Engineer: The target is ATP synthase subunit delta from Holophagales bacterium; this sequence may be one domain of it.
Target: MIYRYARPYAQALMGAAGSLEVAQATRDELTAFAEAMRVVPRLGRMASNPGVPPATKRAVVDEIAGMQGAGALAQRMLRLLLDNYRLVHLPAILEAIDELLDRAHGVVSATVTAAEELDEEQRARLERALEQLSGAEVRLEARVDPSLIGGFVAQFGSYRYDASVRGQLAVLESRLTTESATAAAEA
Starting binder, a nanobody, with both chains numbered sequentially: QVQLQESGGGLVQPGGSLRLSCAASGRDFRIILMSWFRQAPGKEREFVAVALKTEAFNFYADSVQGRFTVSRDDAKNTVYLQMNSLKPEDTAVYYCAILVVDGSGIATVYWGQGTQVTVSA

Here is the predicted structure of the unmutated complex.
Amino acid sequence: MIYRYARPYAQALMGAAGSLEVAQATRDELTAFAEAMRVVPRLGRMASNPGVPPATKRAVVDEIAGMQGAGALAQRMLRLLLDNYRLVHLPAILEAIDELLDRAHGVVSATVTAAEELDEEQRARLERALEQLSGAEVRLEARVDPSLIGGFVAQFGSYRYDASVRGQLAVLESRLTTESATAAAEA
Amino acid sequence: QVQLQESGGGLVQPGGSLRLSCAASGRDFRIILMSWFRQAPGKEREFVAVALKTEAFNFYADSVQGRFTVSRDDAKNTVYLQMNSLKPEDTAVYYCAILVVDGSGIATVYWGQGTQVTVSA
Repeated sequence: MIYRYARPYAQALMGAAGSLEVAQATRDELTAFAEAMRVVPRLGRMASNPGVPPATKRAVVDEIAGMQGAGALAQRMLRLLLDNYRLVHLPAILEAIDELLDRAHGVVSATVTAAEELDEEQRARLERALEQLSGAEVRLEARVDPSLIGGFVAQFGSYRYDASVRGQLAVLESRLTTESATAAAEA
Repeated sequence: QVQLQESGGGLVQPGGSLRLSCAASGRDFRIILMSWFRQAPGKEREFVAVALKTEAFNFYADSVQGRFTVSRDDAKNTVYLQMNSLKPEDTAVYYCAILVVDGSGIATVYWGQGTQVTVSA
């Protein structure tokens, strides 16, 4: 449900920005506001509280945005989110914006779910392997799911690679050379 | 880079008062939020108060509402916490937390080193 609403807002931002430079600047300004809500979670609770008058909510949001020097597009986006009760979802919206910006810059996101936490060496090796295979800069997000028992599952662009139980980076390399939008897991 | 200087902590009897201050210094930053947190032994750090530009919009934790007052002096880049009617439960290390935006638009949270407040019978 959350990302169902996040992508339309991100797409609206990208369209309204008119350039990658403006979109990036606006994204950074929205991130600063999200950081304010992270430091003071009561801001998000105030925004979602129907007992707070709408004018008060707007005044608080406008004050914070003004103090950080947010540009007009960021301020309009914050108002739109506030009025639609989506301000608490700003972190998810920023993730969607980052995906669109990454795509425009040729950066590819990879999600790796492993049975155990990846150490720094394992993470670095996987990032290098994925970058070599894709020819693109890779942003790796790691997750832990003990139900995999061993190994990992990687989601990389349009590819999915399941190396659970017997994970090997060499198998991941060979699968990334196919044109198929979805690759079946192999044993 | 932003540097924070906290002061005003100490030992006080129940019912007493203390005033904490936290001054921010450095170059090329704008302060967005000036806030106070506290951490009692064995507990997670908890929010105490945040100062917004409009005083009527300041937020307080329920446990301190009516007893603590937060304020800010933007000319001095300083936030204050006036603590009245102190209770033993208020014993904690108090941290100043300041959210800033630098000239490149990057938002960063700076934390003070903390100041001890002890309320003992």
The structures and effects discussed here are computed by a prediction model, not measured, and real binding may differ.

First step: L52F/F59E/L99P. In the binder, Leu52 and Phe59 sit in CDR2 and Leu99 in CDR3. Leu52 rests on the target's Ile64, Phe59 on its Leu43 and Met46, and Leu99 on its Glu35 and Ala36. Does L52F/F59E/L99P compromise recognition of the target?

Analyst: Yes, recognition is predicted to be compromised, and the starting design remains the working design. The model no longer places the binder with confidence, so there are no new contacts to read. Glu59 may be part of the trouble, since a charged side chain is a poor match for apolar Leu43 and Met46 on the target. With three substitutions made together, that stays an inference.

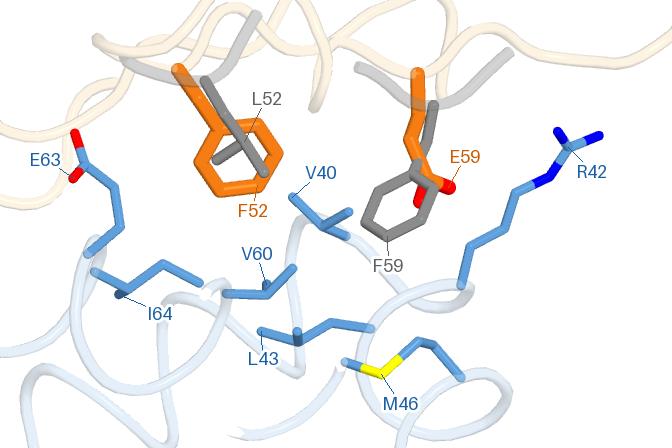
Close-up of L52F and F59E, with the old side chains gray, the new ones orange and target residues including Leu43, Met46 and Ile64 blue. Each close-up shows one of several predicted models, with close polar atoms joined by dashes; a bond that most other predictions lack is treated as absent in the text.

Engineer: Next, K53V/T54R, both in CDR2. The binder's Lys53 makes a backbone hydrogen bond to the target's Glu63 and lies against Glu63 and Met67. Thr54 bonds to Glu63 through both its backbone and its side chain. Does this pair cost us anything in binding to the target?

Analyst: Yes, a plain loss of binding is predicted, so the working design doesn't change. The model can't settle on a reliable placement for the pair. One likely factor is that Val53 removes a positive charge from beside the target's acidic Glu63. The two substitutions aren't separated here.

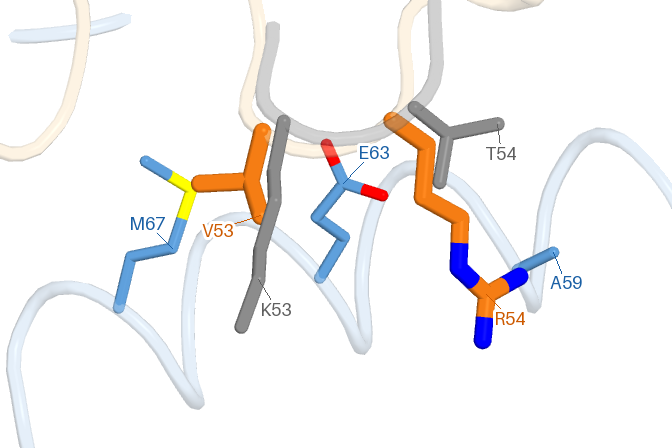
Close-up of K53V and T54R, the variant laid onto the earlier design's pose, with the target's Ala59, Glu63 and Met67.

Engineer: What about I32V/L52M/K53R? In CDR1, the binder's Ile32 touches the target's Gln68. In CDR2, Leu52 still meets Ile64, and Lys53 has the Glu63 and Met67 contacts you just heard. Good idea or bad idea for binding?

Analyst: Neither, really. Predicted binding holds about steady, and the working design stays as it was. Val32 reaches the target's Met67 as well as Gln68, Met52 touches Glu63 and Ile64, and Arg53 keeps all of the lysine's contacts. The binder's Phe59 also picks up Val60. Arg53 probably substitutes well because it preserves the positive charge near Glu63.

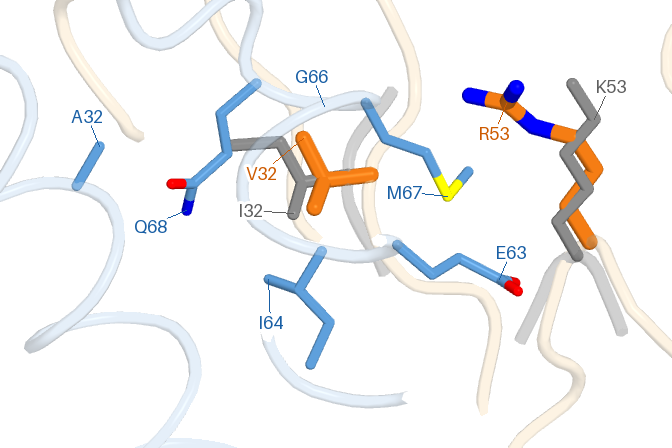
Close-up of I32V and K53R, with target residues including Glu63, Met67 and Gln68.

Engineer: Now S35E/T54F/A107L. Ser35, in the binder's CDR1, only grazes the target's Val39. Thr54 has its hydrogen bonds to Glu63, and Ala107 in CDR3 sits against Ala32. Does S35E/T54F/A107L compromise recognition?

Analyst: Yes, the prediction is that recognition suffers, and the working design is kept. No trustworthy bound arrangement comes out. Phe54 has no side-chain group to replace the threonine's hydrogen bond to the target's Glu63, which may contribute. The shares of Glu35 and Leu107 can't be told apart from it.

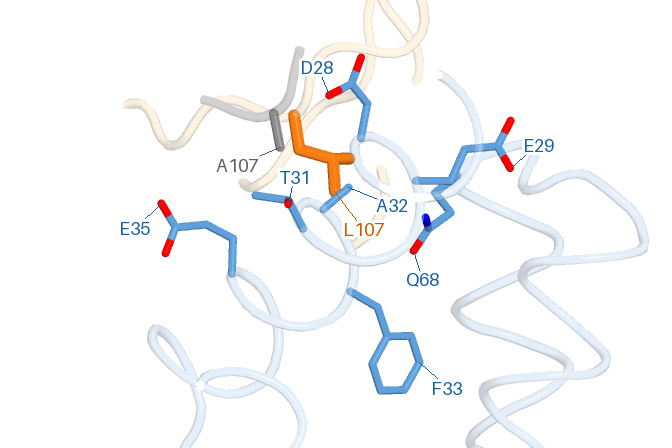
Close-up of A107L, the variant laid onto the earlier design's pose, with target residues including Ala32, Glu29 and Glu35.

Engineer: Take I31M/V50A/L52Y. The binder's Ile31, in CDR1, just brushes the target's Met67. In CDR2, Val50 nestles against Val40 and Leu52 against Ile64. Any cost in binding?

Analyst: Yes, binding is predicted to fall, and the working design carries on unchanged. The modelled placement is too uncertain to interpret. Tyr52 is much bulkier than leucine, so it may not fit beside the target's Ile64, whereas the slimmer Met52 was tolerated in an earlier step. Met31 and Ala50 could matter just as much.

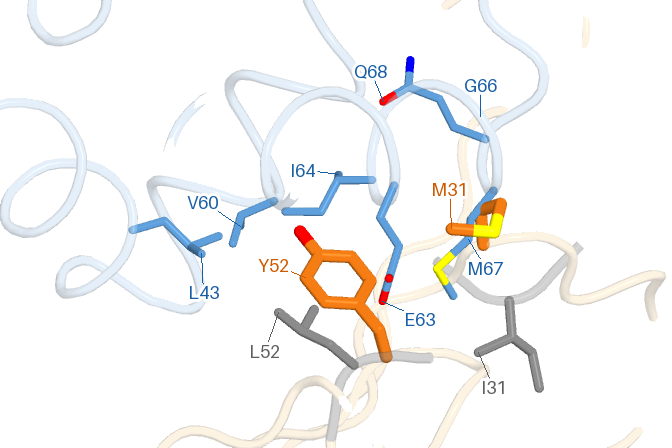
Close-up of L52Y and I31M, the variant laid onto the earlier design's pose, with target residues including Ile64 and Met67.

Engineer: Next is L33P/F57L/L99F. Leu33 in the binder's CDR1 meets the target's Ala36. Phe57 in CDR2 covers Ala59, Val60 and Glu63, while Leu99 in CDR3 lies on Glu35 and Ala36. Good idea or bad idea?

Analyst: Bad idea, by the prediction: binding drops, and the working design stands. Again the model offers no dependable pose. Leu57 is smaller than phenylalanine and probably covers less of the target's Ala59 and Val60, but Pro33 and Phe99 arrive with it, so the blame can't be assigned.

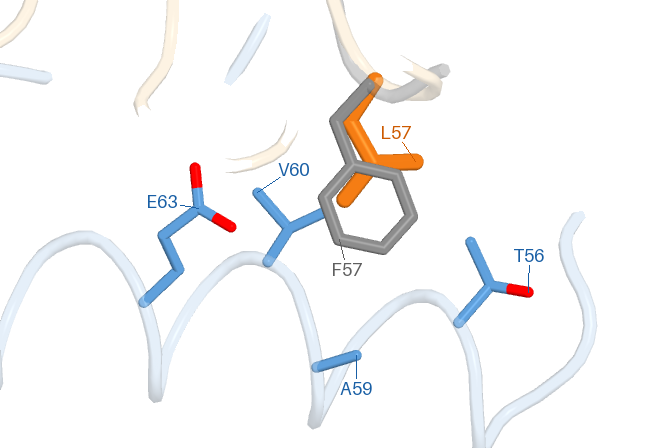
Close-up of F57L, the variant laid onto the earlier design's pose, with the target's Thr56, Ala59, Val60 and Glu63.

Engineer: Consider S35D/F59D/L99E, which puts three acids into the binder. Ser35 has only its faint touch on the target's Val39, Phe59 covers Leu43 and Met46, and Leu99 lies against Glu35 and Ala36. Does S35D/F59D/L99E compromise recognition of the target?

Analyst: Yes, recognition is predicted to be compromised, and the working design is retained. The binder's position becomes unclear in the model. Glu99 would bring a negative charge close to the target's own Glu35, and like charges repel, which is a plausible part of the loss.

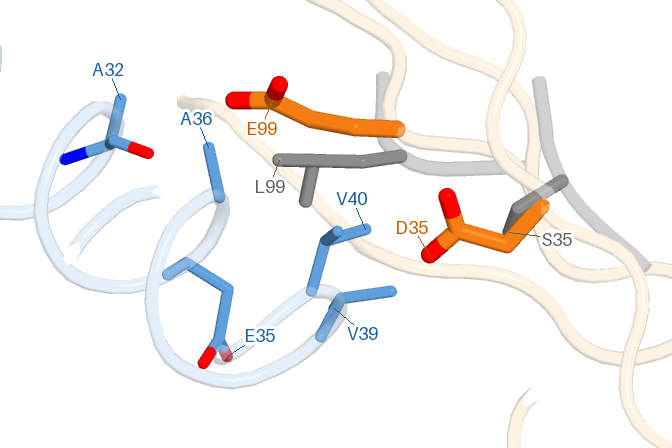
Close-up of L99E and S35D, the variant laid onto the earlier design's pose, with target residues including Glu35, Ala36 and Val39.

Engineer: A gentler pair: L33I/L99M. Both old leucines touch the target's Ala36, and the binder's Leu99 also touches Glu35. Does this cost us anything in binding?

Analyst: Yes, some binding is predicted to be lost, so we keep the working design. The pose can't be trusted here either. Both new side chains are apolar like the old ones, and the contacts give no clear reason for the drop.

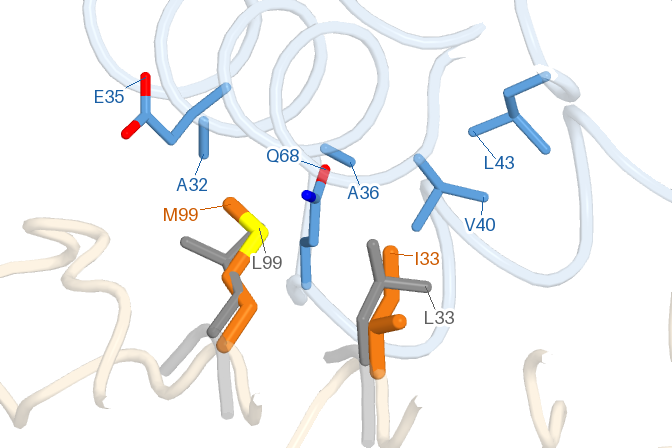
Close-up of L99M and L33I, with target residues including Ala32, Glu35 and Ala36.

Engineer: Then L99T/V109W, both in CDR3. Leu99 keeps its place on the target's Glu35 and Ala36, and the binder's Val109 sits against Glu35 and Val39. Good idea or bad idea for binding?

Analyst: Neither. Predicted binding comes out about level, and the working design isn't replaced. The binder does move, though, to a different pose in which Trp109 lies on the target's Met14 and Leu20 while Thr99 has no lasting contact. The broad aromatic ring may find apolar partners there, but this says little about what suits the original site.

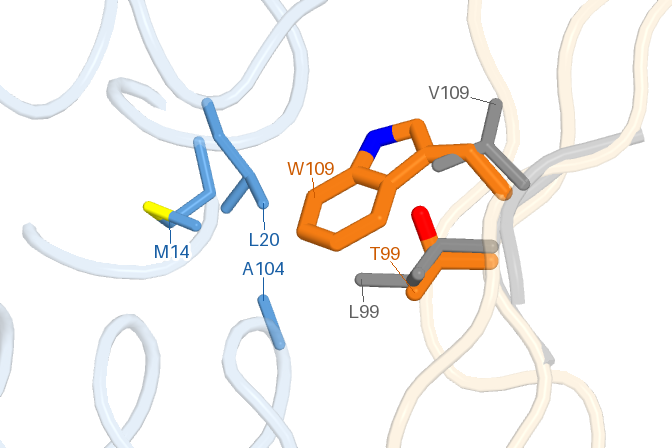
Close-up of V109W and L99T, the old binder laid onto the new pose, with the target's Met14, Leu20 and Ala104.

Engineer: Back to the working design and F59M/L99Q. Phe59 in the binder's CDR2 covers the target's Leu43 and Met46, and Leu99 in CDR3 covers Glu35 and Ala36. Does F59M/L99Q compromise recognition?

Analyst: No, recognition is predicted to improve, and by a large margin. This pair becomes the working design. Met59 touches the target's Arg42 along with Leu43 and Met46. The side chain of Gln99 hydrogen-bonds to the backbone of Ala32 and to Gln68, and also rests on Ala36. The binder's Leu33 adds Ile64. Methionine is apolar yet flexible, which may suit the patch around Leu43 and Met46, but the two substitutions share the credit.

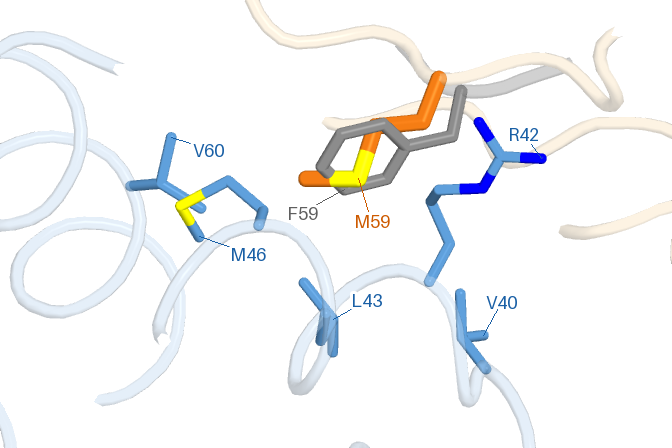
Close-up of F59M, with the target's Val40, Arg42, Leu43, Met46 and Val60.

Engineer: On that new working design, try I31W/L33F/V50W. The binder's Ile31 grazes the target's Met67, Leu33 meets Ala36 and Ile64, and Val50 meets Val40. Do these larger aromatics cost us anything?

Analyst: Yes, a large loss of binding is predicted, and the working design holds its place. No clear pose survives. Three bulky rings in place of smaller side chains could well crowd this surface, though which one does the most harm is unknown.

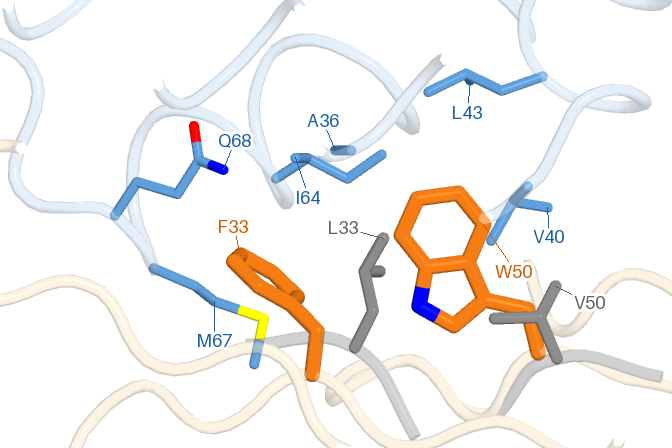
Close-up of L33F and V50W, with target residues including Ala36, Val40 and Ile64.

Engineer: And I32D/S35G/V50A? The binder's Ile32 lies on the target's Met67 and Gln68, Ser35 lightly touches Val39, and Val50 rests on Val40. Good idea or bad idea?

Analyst: Bad idea, on the prediction: binding weakens, and the working design remains. This time the pose can be read. Asp32 stays on Met67 and Gln68 and gains a hydrogen bond to Gln68. Ala50 still meets Val40, Gly35 has no steady contact, and Arg30 adds Met67. Against that, the binder's Leu33 loses Ile64 and Gln99 loses its bond to Gln68. A charge pressed against apolar Met67 may be costly, even with the added hydrogen bond.

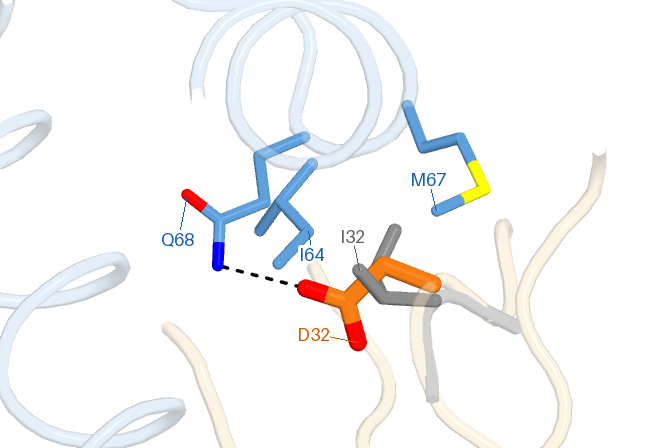
Close-up of I32D, with the target's Ile64, Met67 and Gln68.

Engineer: Now I32V/M59F/A107P, which returns position 59 to its starting residue. The binder's Ile32 touches the target's Met67 and Gln68, Met59 touches Arg42, Leu43 and Met46, and Ala107 touches Ala32. Does that compromise recognition?

Analyst: Yes, recognition is predicted to be badly compromised, so the working design is unchanged. Yet most contacts survive: Val32 and Pro107 keep theirs, while Phe59 holds Leu43 and Met46 and exchanges the target's Arg42 for Val60. Those small shifts don't explain so large a drop. The result is compatible with a preference for methionine at 59, but doesn't isolate it.

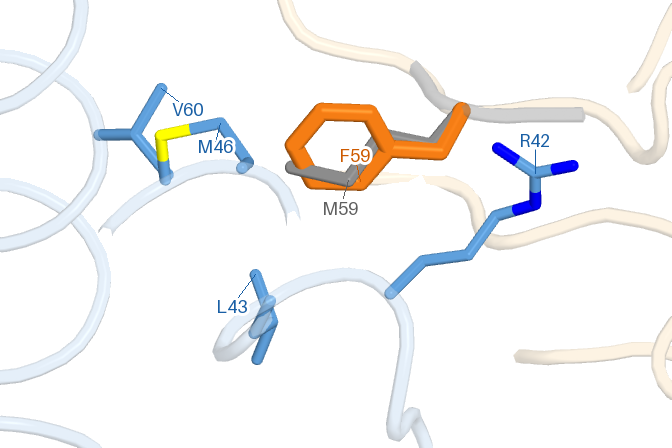
Close-up of M59F, with the target's Arg42, Leu43, Met46 and Val60.

Engineer: Next, S35L/M59W/Q99F. Ser35 has its light touch on the target's Val39, and the binder's Met59 covers Arg42, Leu43 and Met46. Gln99 has its hydrogen bonds to the Ala32 backbone and to Gln68, plus contact with Ala36. Any cost in binding?

Analyst: Yes, a heavy one is predicted, and the working design stays. The model loses confidence in where the binder sits. Trp59 is larger and stiffer than methionine, so it may not settle over the target's Leu43 and Met46. Leu35 and Phe99 remain equally possible culprits.

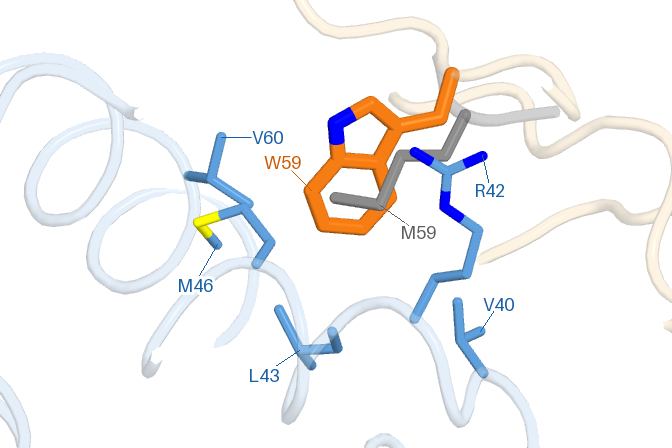
Close-up of M59W, with target residues including Arg42, Leu43 and Met46.

Engineer: What about I32S/L52Y/K53N? The binder's Ile32 lies on the target's Met67 and Gln68, Leu52 on Ile64, and Lys53 bonds through its backbone to Glu63 while resting on Glu63 and Met67. Good idea or bad idea for binding?

Analyst: Bad idea; binding is predicted to drop sharply, and the working design is kept. There is no reliable pose to examine. Asn53 is neutral, so the positive charge beside the target's Glu63 is gone, a likely contributor alongside the other two changes.

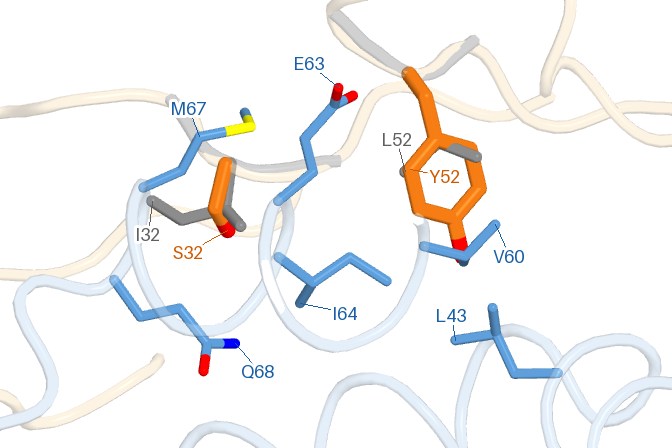
Close-up of L52Y and I32S, the variant laid onto the earlier design's pose, with target residues including Ile64, Met67 and Gln68.

Engineer: Then N58S/Q99L/G105S, which puts the starting leucine back at 99. The binder's Asn58 in CDR2 and Gly105 in CDR3 have no steady contact with the target, whereas Gln99 has its hydrogen bonds to Ala32 and Gln68 and its contact with Ala36. Does N58S/Q99L/G105S compromise recognition?

Analyst: No, recognition is predicted to improve plainly, and this becomes the working design. Leu99 lies on the target's Glu35 and Ala36 again, Ser105 skims Asp28, Glu29 and Ala32, and Ser58 still touches nothing steadily. Elsewhere in the binder, Leu33 gains Val40 and Ala107 gains Glu35, while Ile32 loses Met67, Phe37 loses Val39 and Phe57 loses Glu63. That mixed exchange doesn't clearly explain the gain.

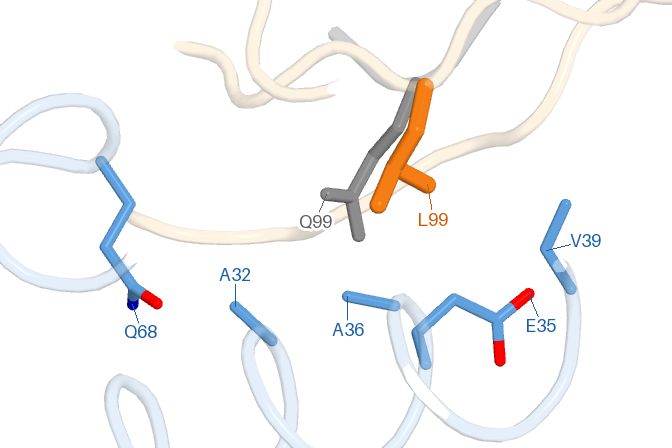
Close-up of Q99L, with target residues including Ala32, Glu35, Ala36 and Gln68.

Engineer: From there, L52M/V100T/V109L. The binder's Leu52 touches the target's Val60 and Ile64, Val100 in CDR3 has no steady contact, and Val109 rests on Val39. Does this cost us anything in binding?

Analyst: No cost; a plain gain in binding is predicted, and all three substitutions carry forward in the working design. Met52 touches the target's Glu63 and Ile64, Leu109 stays on Val39, and Thr100 remains without a steady contact. The binder's Leu33 and Phe37 both gain Val39 and Ser105 gains Glu29, while Arg30 loses a hydrogen bond to the Gln68 backbone and Leu33 loses Ile64. Leu109 offers Val39 a larger apolar side chain than valine did, which may help, but the trio can't be split.

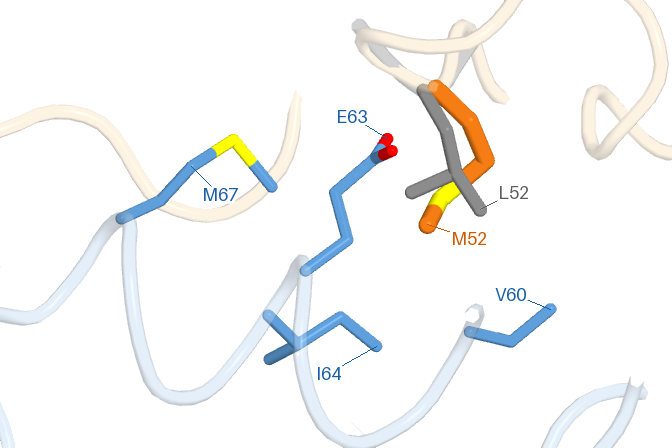
Close-up of L52M, with the target's Val60, Glu63, Ile64 and Met67.

Engineer: Now R30Y/L33P/K53L. In the binder's CDR1, the side chain of Arg30 hydrogen-bonds to the target's Met67 backbone and lies on Gln68, and Leu33 meets Ala36, Val39 and Val40. Lys53 in CDR2 keeps its backbone bond to Glu63. Good idea or bad idea?

Analyst: Bad idea; a large drop in binding is predicted, and the working design stays put. The binder shifts to another pose, where Pro33 touches the target's Gln11 and Gly15 and neither Tyr30 nor Leu53 makes a steady contact. Losing the positive charge of Lys53 near Glu63 may help to unseat it, though all three changes could play a part.

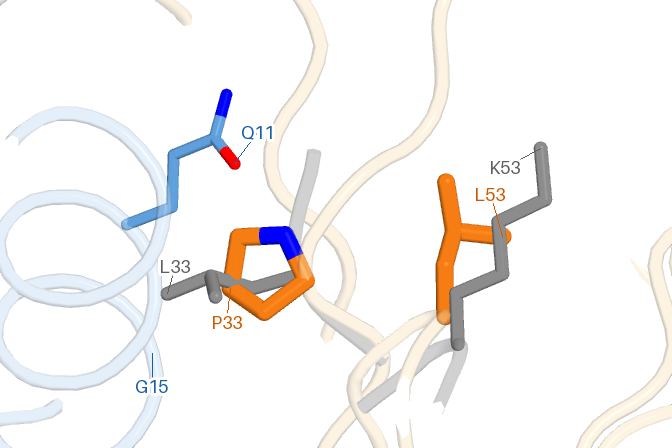
Close-up of L33P and K53L, the old binder laid onto the new pose, with the target's Gln11 and Gly15.

Engineer: So which design stands as the best overall?

Analyst: The one that came out of L52M/V100T/V109L. It differs from the start by L52M/N58S/F59M/V100T/G105S/V109L, and its binding is predicted to be far better, with a confident modelled interface.
Final binder: QVQLQESGGGLVQPGGSLRLSCAASGRDFRIILMSWFRQAPGKEREFVAVAMKTEAFSMYADSVQGRFTVSRDDAKNTVYLQMNSLKPEDTAVYYCAILTVDGSSIATLYWGQGTQVTVSA

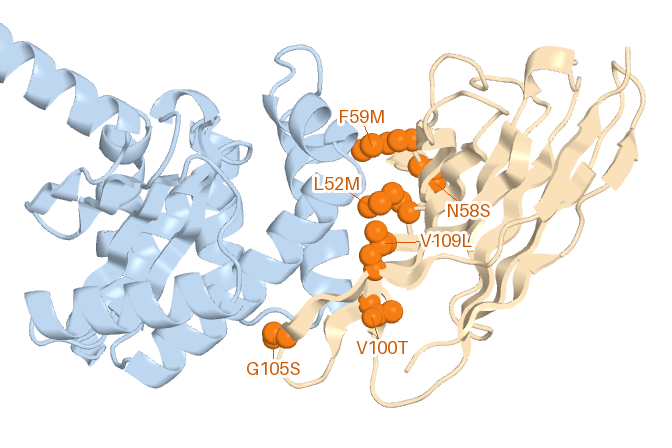
The whole final complex, target pale blue and binder pale orange, with the side chains that differ from the start as orange spheres.

Engineer: What does this target want from a binder?

Analyst: The predictions favor an apolar core with a few polar anchors. In the binder, Leu33, Val50, Leu99 and Leu109 cover the target's Ala36, Val39 and Val40, with Glu35 at the edge. Proline, isoleucine and phenylalanine at 33 all came in losing groups, as did alanine and tryptophan at 50. Position 99 is less settled: leucine and glutamine both appear in improved designs, but glutamate is best avoided near Glu35. Small Ala107 fits by Ala32, and leucine or proline there came with losses.

At 59, the predictions favor methionine over the target's Arg42, Leu43 and Met46. Acids and tryptophan came with losses, and so did a return to phenylalanine. At 52, leucine or methionine suits Ile64, while phenylalanine and tyrosine appeared only in losing groups. Phe57 covers Ala59 and Val60, and its one replacement, leucine, fared worse in company.

Around the target's Glu63, keep a positive charge at 53: arginine held level within its group, while valine, asparagine and leucine all went with losses. Keep Thr54 for its hydrogen bonds. Arg30 anchors to the Met67 backbone, and 32 seems to want isoleucine or perhaps valine, not aspartate or serine. Ser35 is best left alone, as every replacement tried there came with a loss. Ser105, near Asp28 and Glu29, arrived with a gain but is unproven by itself.

Engineer: How firmly should I hold those?

Analyst: Loosely. Every step combined substitutions, so these are patterns across groups, not isolated effects. Testing F59M, L52M and V109L one at a time would show which of them the predicted gain depends on.